# Fitting a minibinder to a pentapeptide repeat protein

An exposed β-strand offers backbone groups in need of hydrogen bonds, while the aromatic and aliphatic side chains beside it need shelter from water. Satisfying both was the problem posed by this site on a pentapeptide repeat-containing protein from Christiangramia. All structures and changes in binding described here were predicted by computer, and none was measured at the bench.

The target sequence: MGLSFDQCEMFGFNFKAQNGIFDHSSFYKVRLPGFQAQNCSFKNVDFTEAILKEAHFKGSDFTNAIFERTELEKADLLNTSNLRLDPEVNLIKQAKLDLEALPGLLTKFSLNIKQ

The starting minibinder, 94 residues long: SNFRLEVDYGEDEDDVIVVEFDPDDLDAAEKALEEAEKKLKKTKKLSEEEKEKLLKFIKKPVYSVLFQKVLKDPELKKKFEKYLESVIEALKEN

This is the structural model for those sequences.
Amino acid sequence: MGLSFDQCEMFGFNFKAQNGIFDHSSFYKVRLPGFQAQNCSFKNVDFTEAILKEAHFKGSDFTNAIFERTELEKADLLNTSNLRLDPEVNLIKQAKLDLEALPGLLTKFSLNIKQ
Amino acid sequence: SNFRLEVDYGEDEDDVIVVEFDPDDLDAAEKALEEAEKKLKKTKKLSEEEKEKLLKFIKKPVYSVLFQKVLKDPELKKKFEKYLESVIEALKEN
């Protein structure tokens, strides 16, 4: 069962969430610059073509989330878990990342990374 | 930690819906949703269609949190029964 958040004209405004669960939702093409979602779960969420510039995702879980053509410039992604996205097809300039998140940006290369 | 969702739906400082509750307290969650619905019904800044969509948007993450708690706590499971129809409706994808 999933939730759809792709109604950005209806929500032409911001929202903030803490400790929420958005698992299996779609954020397809949503426009939420500055979206605040600290310590939230986004397991199996579709962020394809979402605009999330300067979003605050600190502490959030992205297990099996989909990022395709997602705008995440300057997003705070510190202390996130299971972040996997291709930097060549997503906009992540100046995003804040832990070093531990970097292997998830390289998955398309099938590297053998020992930690 | 409390669930918290804040939605700004207008330009005035008071044009905000706040839903906040302890996920272990199902009655608090119900009250928070009732207050959100009451406020949305009163505003003239949103169409009836927008109110319905916003209320649906608010209910889904709330019931997702409550459902996860119920799966892990048998006592909450007993209380959950009175919300079951609402959870099913809120999680529908139609």
């Amino acid at each position: 069962m999933g939730l759809s958040f792709d109604q950005c004209e209806m929500f032409g405004f911001n929202f903030k969430a803490q400790n929420g669960i958005f698992d299996h939702s779609s954020f397809y093409k949503v426009r939420l610059p500055g979206f605040q979602a600290q310590n939230c779960s986004f397991k199996n969420v579709d962020f394809t073509e979402a605009i999330l510039k300067e979003a605050h995702f600190k502490g959030s879980d992205f297990t099996n989330a989909i990022f395709e053509r997602t705008e995440l410039e300057k997003a705070d992604l510190l202390n996130t878990s299971n972040l996997r996205l291709d930097p060549e097809v997503n906009l992540i300039k100046q995003a804040k990342l832990d070093l531990e998140a970097l292997p998830g940006l390289l998955t398309k290369f099938s590297l053998n990374i020992k930690q | 930690s409390n669930f918290r969702l804040e939605v700004d739906y207008g330009e005035d400082e008071d044009d905000v819906i706040v839903v906040e509750f302890d996920p272990d307290d199902l009655d608090a969650a119900e009250k928070a949703l009732e207050e959100a619905e009451k406020k949305l019904k009163k505003t003239k800044k949103l169409s009836e269609e927008e109110k319905e969509k916003l209320l649906k948007f608010i209910k889904k993450p709330v019931y997702s949190v409550l459902f996860q708690k119920v799966l892990k706590d048998p006592e909450l499971k007993k209380k959950f029964e009175k919300y079951l129809e609402s959870v099913i409706e809120a999680l529908k994808e139609n």

In the starting model, the binder's first strand paired with target Asn14, Lys16 and Gln18. Its second helix lay across a hydrophobic surface that included target Met10, Phe13, Phe15, Ile21 and Phe22, and its third helix reached the target's N-terminus. Every substitution was made in the binder, and each mutant was built from and compared with the current lead, the best design up to that point.

## Tyr9 to Glu, Glu50 to Ile

The first mutant had glutamate in place of Tyr9, a loop residue resting on target Phe13, and isoleucine in place of Glu50, which had no regular target partner. The pair was predicted to be neutral, and the starting design stayed. The binder shifted: Glu9 still met target Phe13, and Ile50 reached the target's own Glu9. Gains and losses elsewhere may have cancelled.

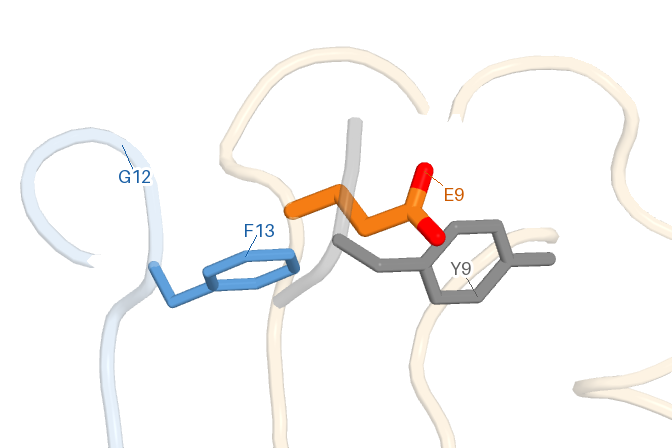
Glutamate (orange) in place of Tyr9 (gray), with target Gly12 and Phe13 (blue). Dashes in these pictures mark polar contacts in a single prediction; the discussion ignores those that don't recur across predictions.

## Glu6 to Lys, Glu93 to Asp

Next came lysine in place of Glu6, which paired with target Lys16, and aspartate in place of Glu93, which touched target Gly2. Predicted affinity was far lower, and the binder could not be placed reliably. Repulsion between the new lysine and target Lys16 was a plausible cause, although neither substitution was tested alone.

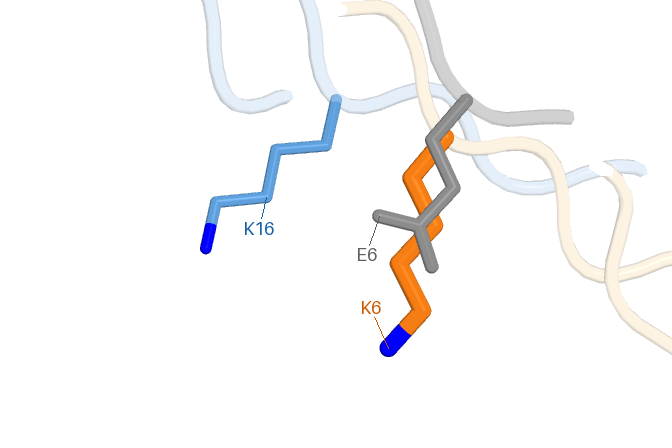
Lysine in place of Glu6, with target Lys16.

## Ser1 to Asp, Glu93 to Lys

At the chain ends, aspartate went in place of Ser1, which grazed target Asn19, and lysine in place of Glu93, beside target Gly2. This mutant scored level with the current lead and was set aside. Asp1 still grazed target Asn19, and Lys93 brushed target Gly2 and Ser4, contacts probably too peripheral for charge to matter.

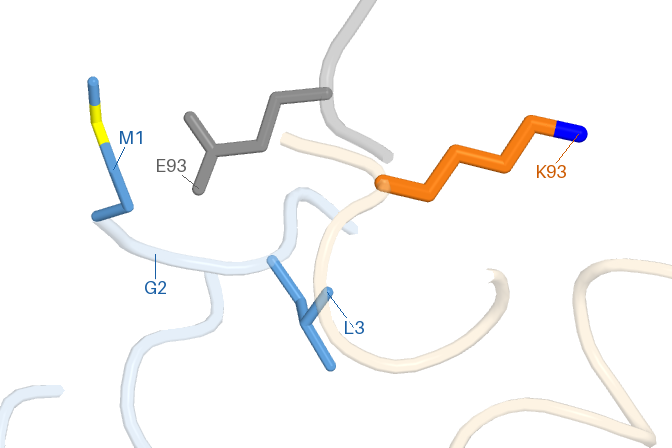
Lysine in place of Glu93, with target Met1, Gly2 and Leu3.

## Lys53 to Met, Phe57 to Arg

The second helix received methionine in place of Lys53, which had no lasting target contact, and arginine in place of Phe57, which lay against target Phe15. Together they were predicted to destabilize the complex severely. No dependable arrangement emerged, perhaps because a charge had been brought onto a hydrophobic surface, but the pair could not separate the two effects.

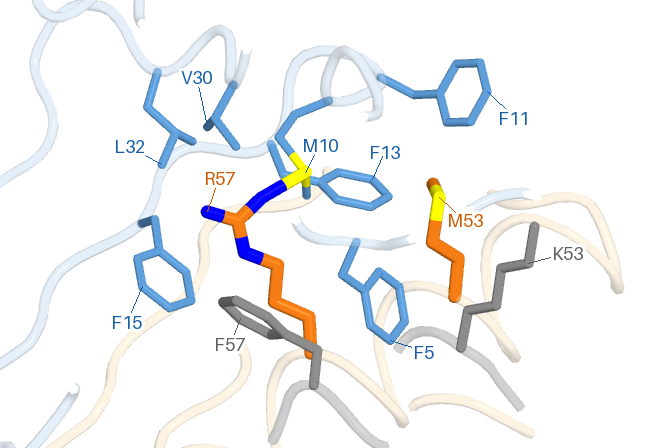
Arginine in place of Phe57 and methionine in place of Lys53, with target residues including Met10, Phe13 and Phe15.

## Lys53 to Val, Glu93 to Tyr

This mutant combined valine in place of the unengaged Lys53 with tyrosine in place of Glu93, the neighbour of target Gly2. Predicted affinity was about the same, and neither was kept. Val53 found target Phe11, while Tyr93 had no regular partner and binder Leu5 left target Phe15, apparently an even trade.

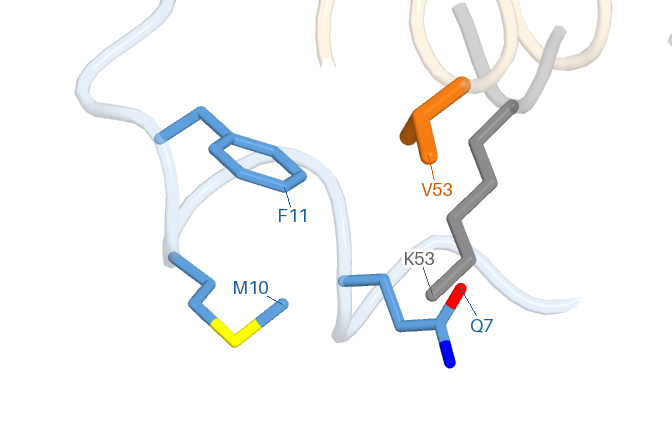
Valine in place of Lys53, with target Gln7, Met10 and Phe11.

## Phe57 to Arg

Arginine in place of Phe57, the ring against target Phe15, was then tried alone. It scored far below the current lead, again without a trustworthy binding geometry. Arginine was therefore enough to cause a large predicted loss, most likely because its charged group needs water or polar partners, which this patch supplies poorly.

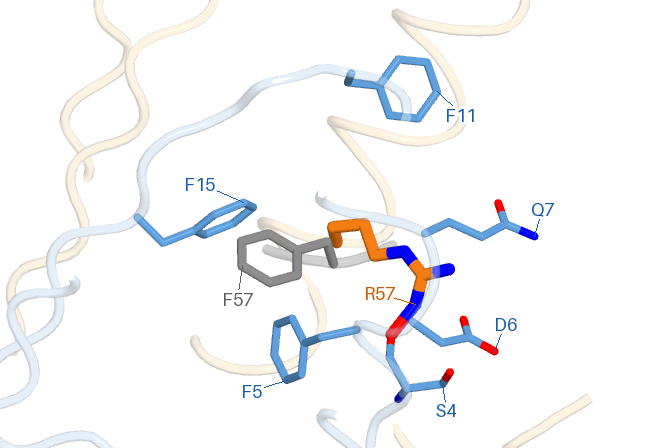
Arginine in place of Phe57, with target residues including Phe5, Phe11 and Phe15.

## Asn2 to Thr, Lys60 to Leu

Threonine went in place of Asn2, whose backbone hydrogen-bonded to target Asn19, and leucine in place of Lys60, which leaned on target Leu3. The combination was expected to hurt binding. The modelled complex was too uncertain to show why, or which substitution mattered.

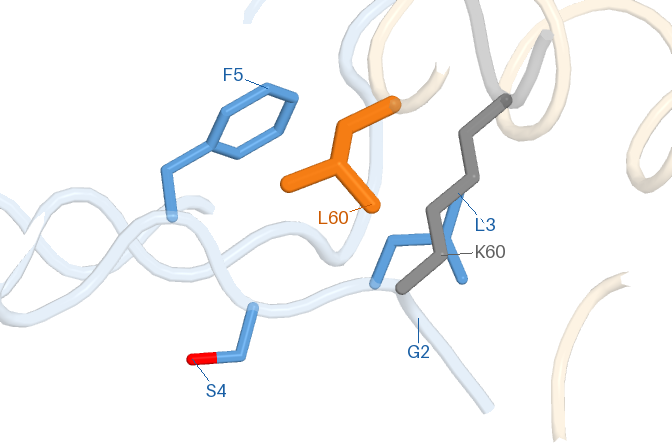
Leucine in place of Lys60, with target Gly2, Leu3, Ser4 and Phe5.

## Glu6 to Met, Leu91 to Ala

Methionine in place of Glu6, opposite target Lys16, came with alanine in place of Leu91, a third-helix contact for target Met1. Predicted affinity was lower, and the binder's position became unclear. Removing a negative charge near the target lysine or trimming a hydrophobic contact could each have contributed.

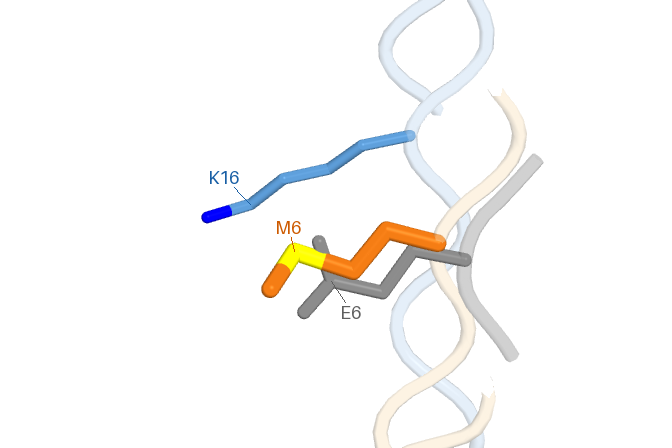
Methionine in place of Glu6, with target Lys16.

## Phe67 to Tyr, Leu71 to Lys

Farther along the second helix, tyrosine went in place of Phe67 and lysine in place of Leu71, neither of which had consistently touched the target. The mutant scored above the starting design and became the current lead. Tyr67 only skimmed target Met1 and Leu3, and Lys71 found no partner, so the contacts did not explain the gain.

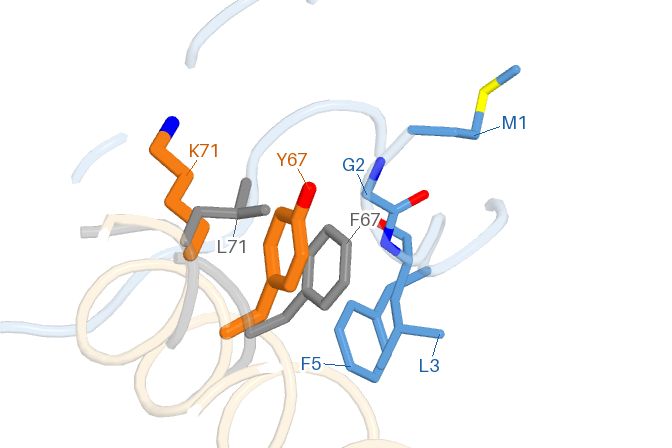
Tyrosine in place of Phe67 and lysine in place of Leu71, with target Met1, Gly2, Leu3 and Phe5, the old binder overlaid on the new pose.

## Tyr63 to Gln, Phe80 to Pro

Two other helical residues without regular target contacts followed, with glutamine in place of Tyr63 and proline in place of Phe80. They were predicted to be neutral and were not retained. Neither new residue engaged the target, which may explain the tolerance, although proline usually strains a helix.

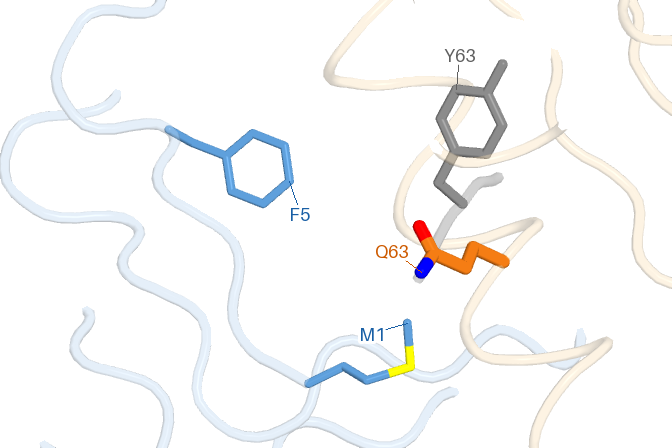
Glutamine in place of Tyr63, with target Met1 and Phe5.

## Tyr67 to Asn

Asparagine in place of Tyr67 removed the ring that skimmed target Met1 and Leu3. Predicted affinity hardly moved, and tyrosine stayed. Asn67 made no lasting contact, suggesting that the ring's light touch had contributed little at this stage.

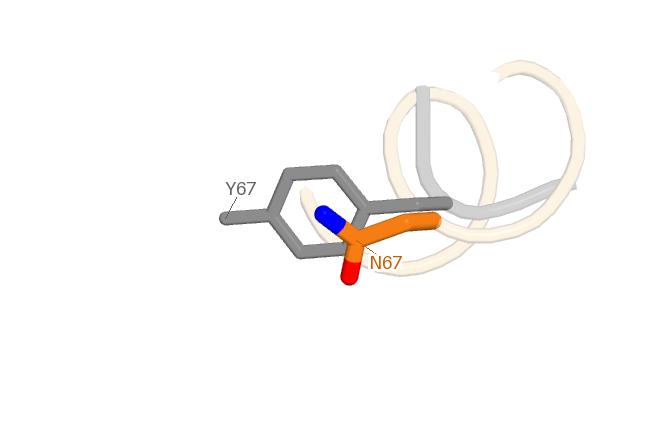
Asparagine in place of Tyr67, the old binder overlaid on the new pose, with no target residue near enough to draw.

## Arg4 to Leu, Leu5 to Glu

The first strand took leucine in place of Arg4, which paired with target Gln18, and glutamate in place of Leu5, which touched target Phe15. This was predicted to be strongly deleterious, and no well-defined complex resulted. A carboxylate facing the aromatic surface was one likely cost, but the loss of arginine could also have mattered.

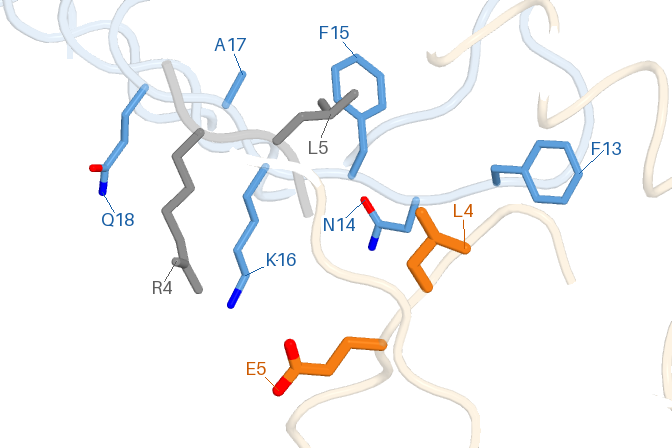
Leucine in place of Arg4 and glutamate in place of Leu5, overlaid on the earlier pose, with target Phe13 through Gln18.

## Leu54 to Ile

Isoleucine in place of Leu54 moved the branch point of a second-helix side chain that, in the current lead, touched only target Phe13. The substitution was predicted to be neutral, so leucine remained. Ile54 preserved that contact, which was probably all this arrangement required of it.

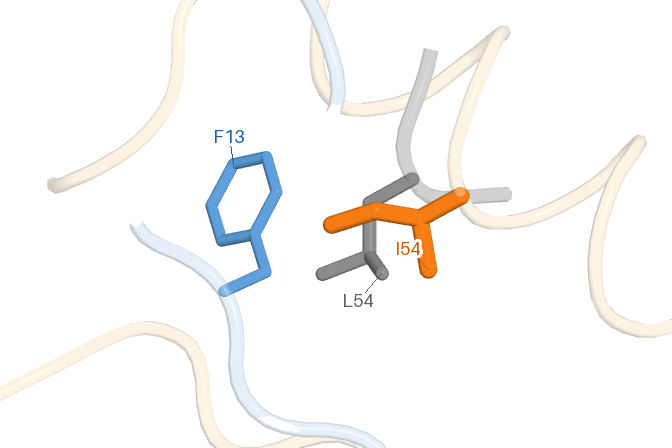
Isoleucine in place of Leu54, with target Phe13.

## Phe3 to Glu, Lys60 to Arg

Glutamate went in place of Phe3, which covered target Gly20, and arginine in place of Lys60, by now only brushing target Phe5 and Gln7. The mutant scored far below the current lead and could not be positioned with any certainty. Glycine leaves the backbone open for a flat ring to lie on, so losing Phe3 was a reasonable suspect, though an unproven one.

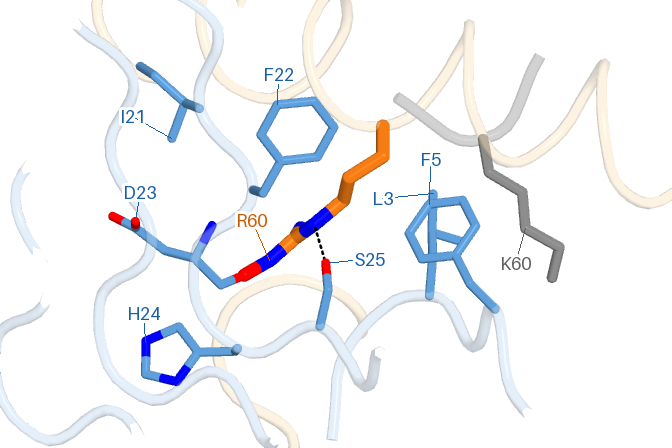
Arginine in place of Lys60, with target residues including Leu3, Phe5 and Phe22.

## Val19 to Ile

Isoleucine in place of Val19 enlarged a second-strand residue with no regular target partner. It was predicted to destabilize the complex. Ile19 also stayed clear of the target, while binder Leu5 moved from target Phe15 to Ala17 and binder Leu54 gained target Phe15. These shifts offered no clear explanation.

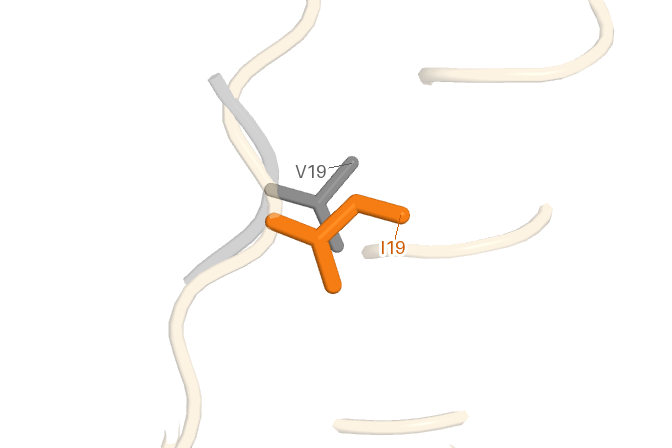
Isoleucine in place of Val19, with no target residue near enough to draw.

## Pro61 to Leu

Leucine went in place of Pro61, which sat within the second helix against target Phe22. Predicted affinity was far higher, and this mutant became the current lead. Leu61 kept target Phe22 and also reached target Phe5. The larger side chain probably filled the space between these rings, and restoring the backbone NH that proline lacks may have steadied the helix.

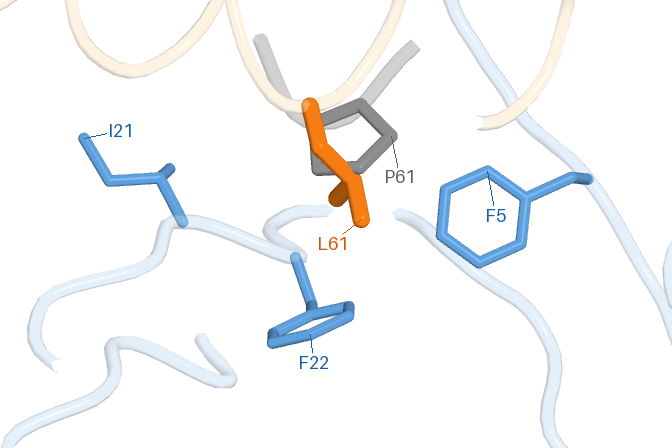
Leucine in place of Pro61, with target Phe5, Ile21 and Phe22.

## Asp8 to Ser, Gln68 to Asn

Serine in place of Asp8, whose backbone paired with target Asn14, came with asparagine in place of Gln68, which rested on target Ile21. The pair was predicted to be beneficial, and both were carried forward. Ser8 preserved the strand pairing, while Asn68 lay against target Ile21 and Asp23 and hydrogen-bonded to their backbones. Binder Ser64 and Val65 also gained hydrogen bonds to target Ile21. The shorter amide may have let the helix settle closer, though a contribution from serine could not be excluded.

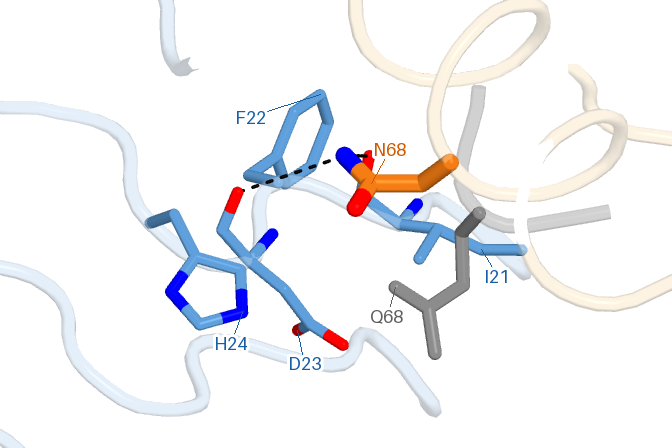
Asparagine in place of Gln68, with target Ile21 through His24, the old binder overlaid on the new pose.

## Leu46 to Met, Phe57 to His

Methionine went in place of Leu46, a loop contact for target Phe13, and histidine in place of Phe57, now nestled among target Phe5, Cys8, Met10, Phe15 and Leu32. The pair was expected to hurt binding greatly. Met46 held on to target Phe13, but His57 fell short of target Phe5 and Leu32, and binder Val65 lost its hold on target Ile21. A smaller, more polar ring probably suited this pocket poorly, although histidine was not tested alone.

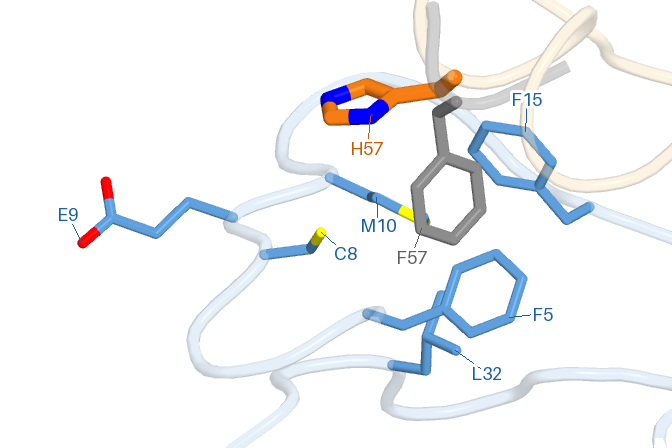
Histidine in place of Phe57, with target residues including Phe5, Cys8, Met10, Phe15 and Leu32.

## Leu54 to Ile, revisited

Isoleucine in place of Leu54 was tried again, now that the leucine touched both target Phe13 and Phe15. The mutant scored far below the current lead. Ile54 reached only target Phe13. Binder Val7 also lost target Phe15, although binder Leu5 moved onto it, and binder Lys53 lost its hydrogen bond to target Glu9. Isoleucine, branched nearer the backbone, apparently sufficed beside one ring but could not span both.

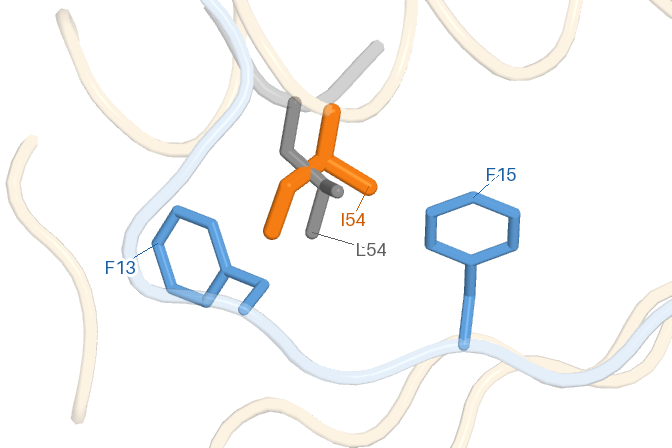
Isoleucine in place of Leu54, with target Phe13 and Phe15.

## The resulting design and the target's preferences

The best design carried serine in place of Asp8, leucine in place of Pro61, tyrosine in place of Phe67, asparagine in place of Gln68 and lysine in place of Leu71. Its predicted affinity was far higher than at the start, and its interface was modelled with confidence.

Its sequence: SNFRLEVSYGEDEDDVIVVEFDPDDLDAAEKALEEAEKKLKKTKKLSEEEKEKLLKFIKKLVYSVLYNKVKKDPELKKKFEKYLESVIEALKEN

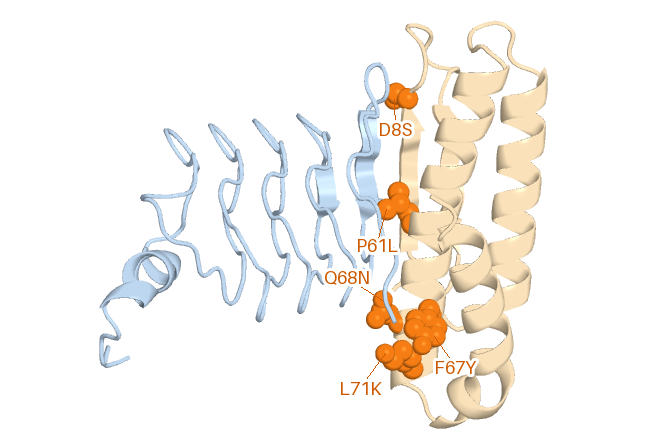
The whole final complex, with the target pale blue, the binder pale orange and the side chains changed from the start as orange spheres.

The predictions favored a hydrophobic face on the binder's second helix, shaped to the target's phenylalanines. That meant phenylalanine at 57 in the pocket around target Phe15, leucine at 54 across target Phe13 and Phe15, and leucine at 61 against target Phe5 and Phe22. Beyond this patch, short polar side chains at 64 and 68 met the target backbone at Ile21 and Asp23, though Asn68 was only assessed together with Ser8.

They also favored keeping the first strand paired through binder positions 4, 6 and 8, with nonpolar side chains at 3, 5 and 7 facing the target. Binder positions 1 and 93 accepted some very different residues.

The clearest things to avoid, on these predictions, were arginine at 57, isoleucine at 54 once leucine spanned both rings, and, less severely, isoleucine at 19. Evidence from double mutants also argued, less firmly, against histidine at 57, glutamate at 3 or 5, and lysine at 6 opposite target Lys16.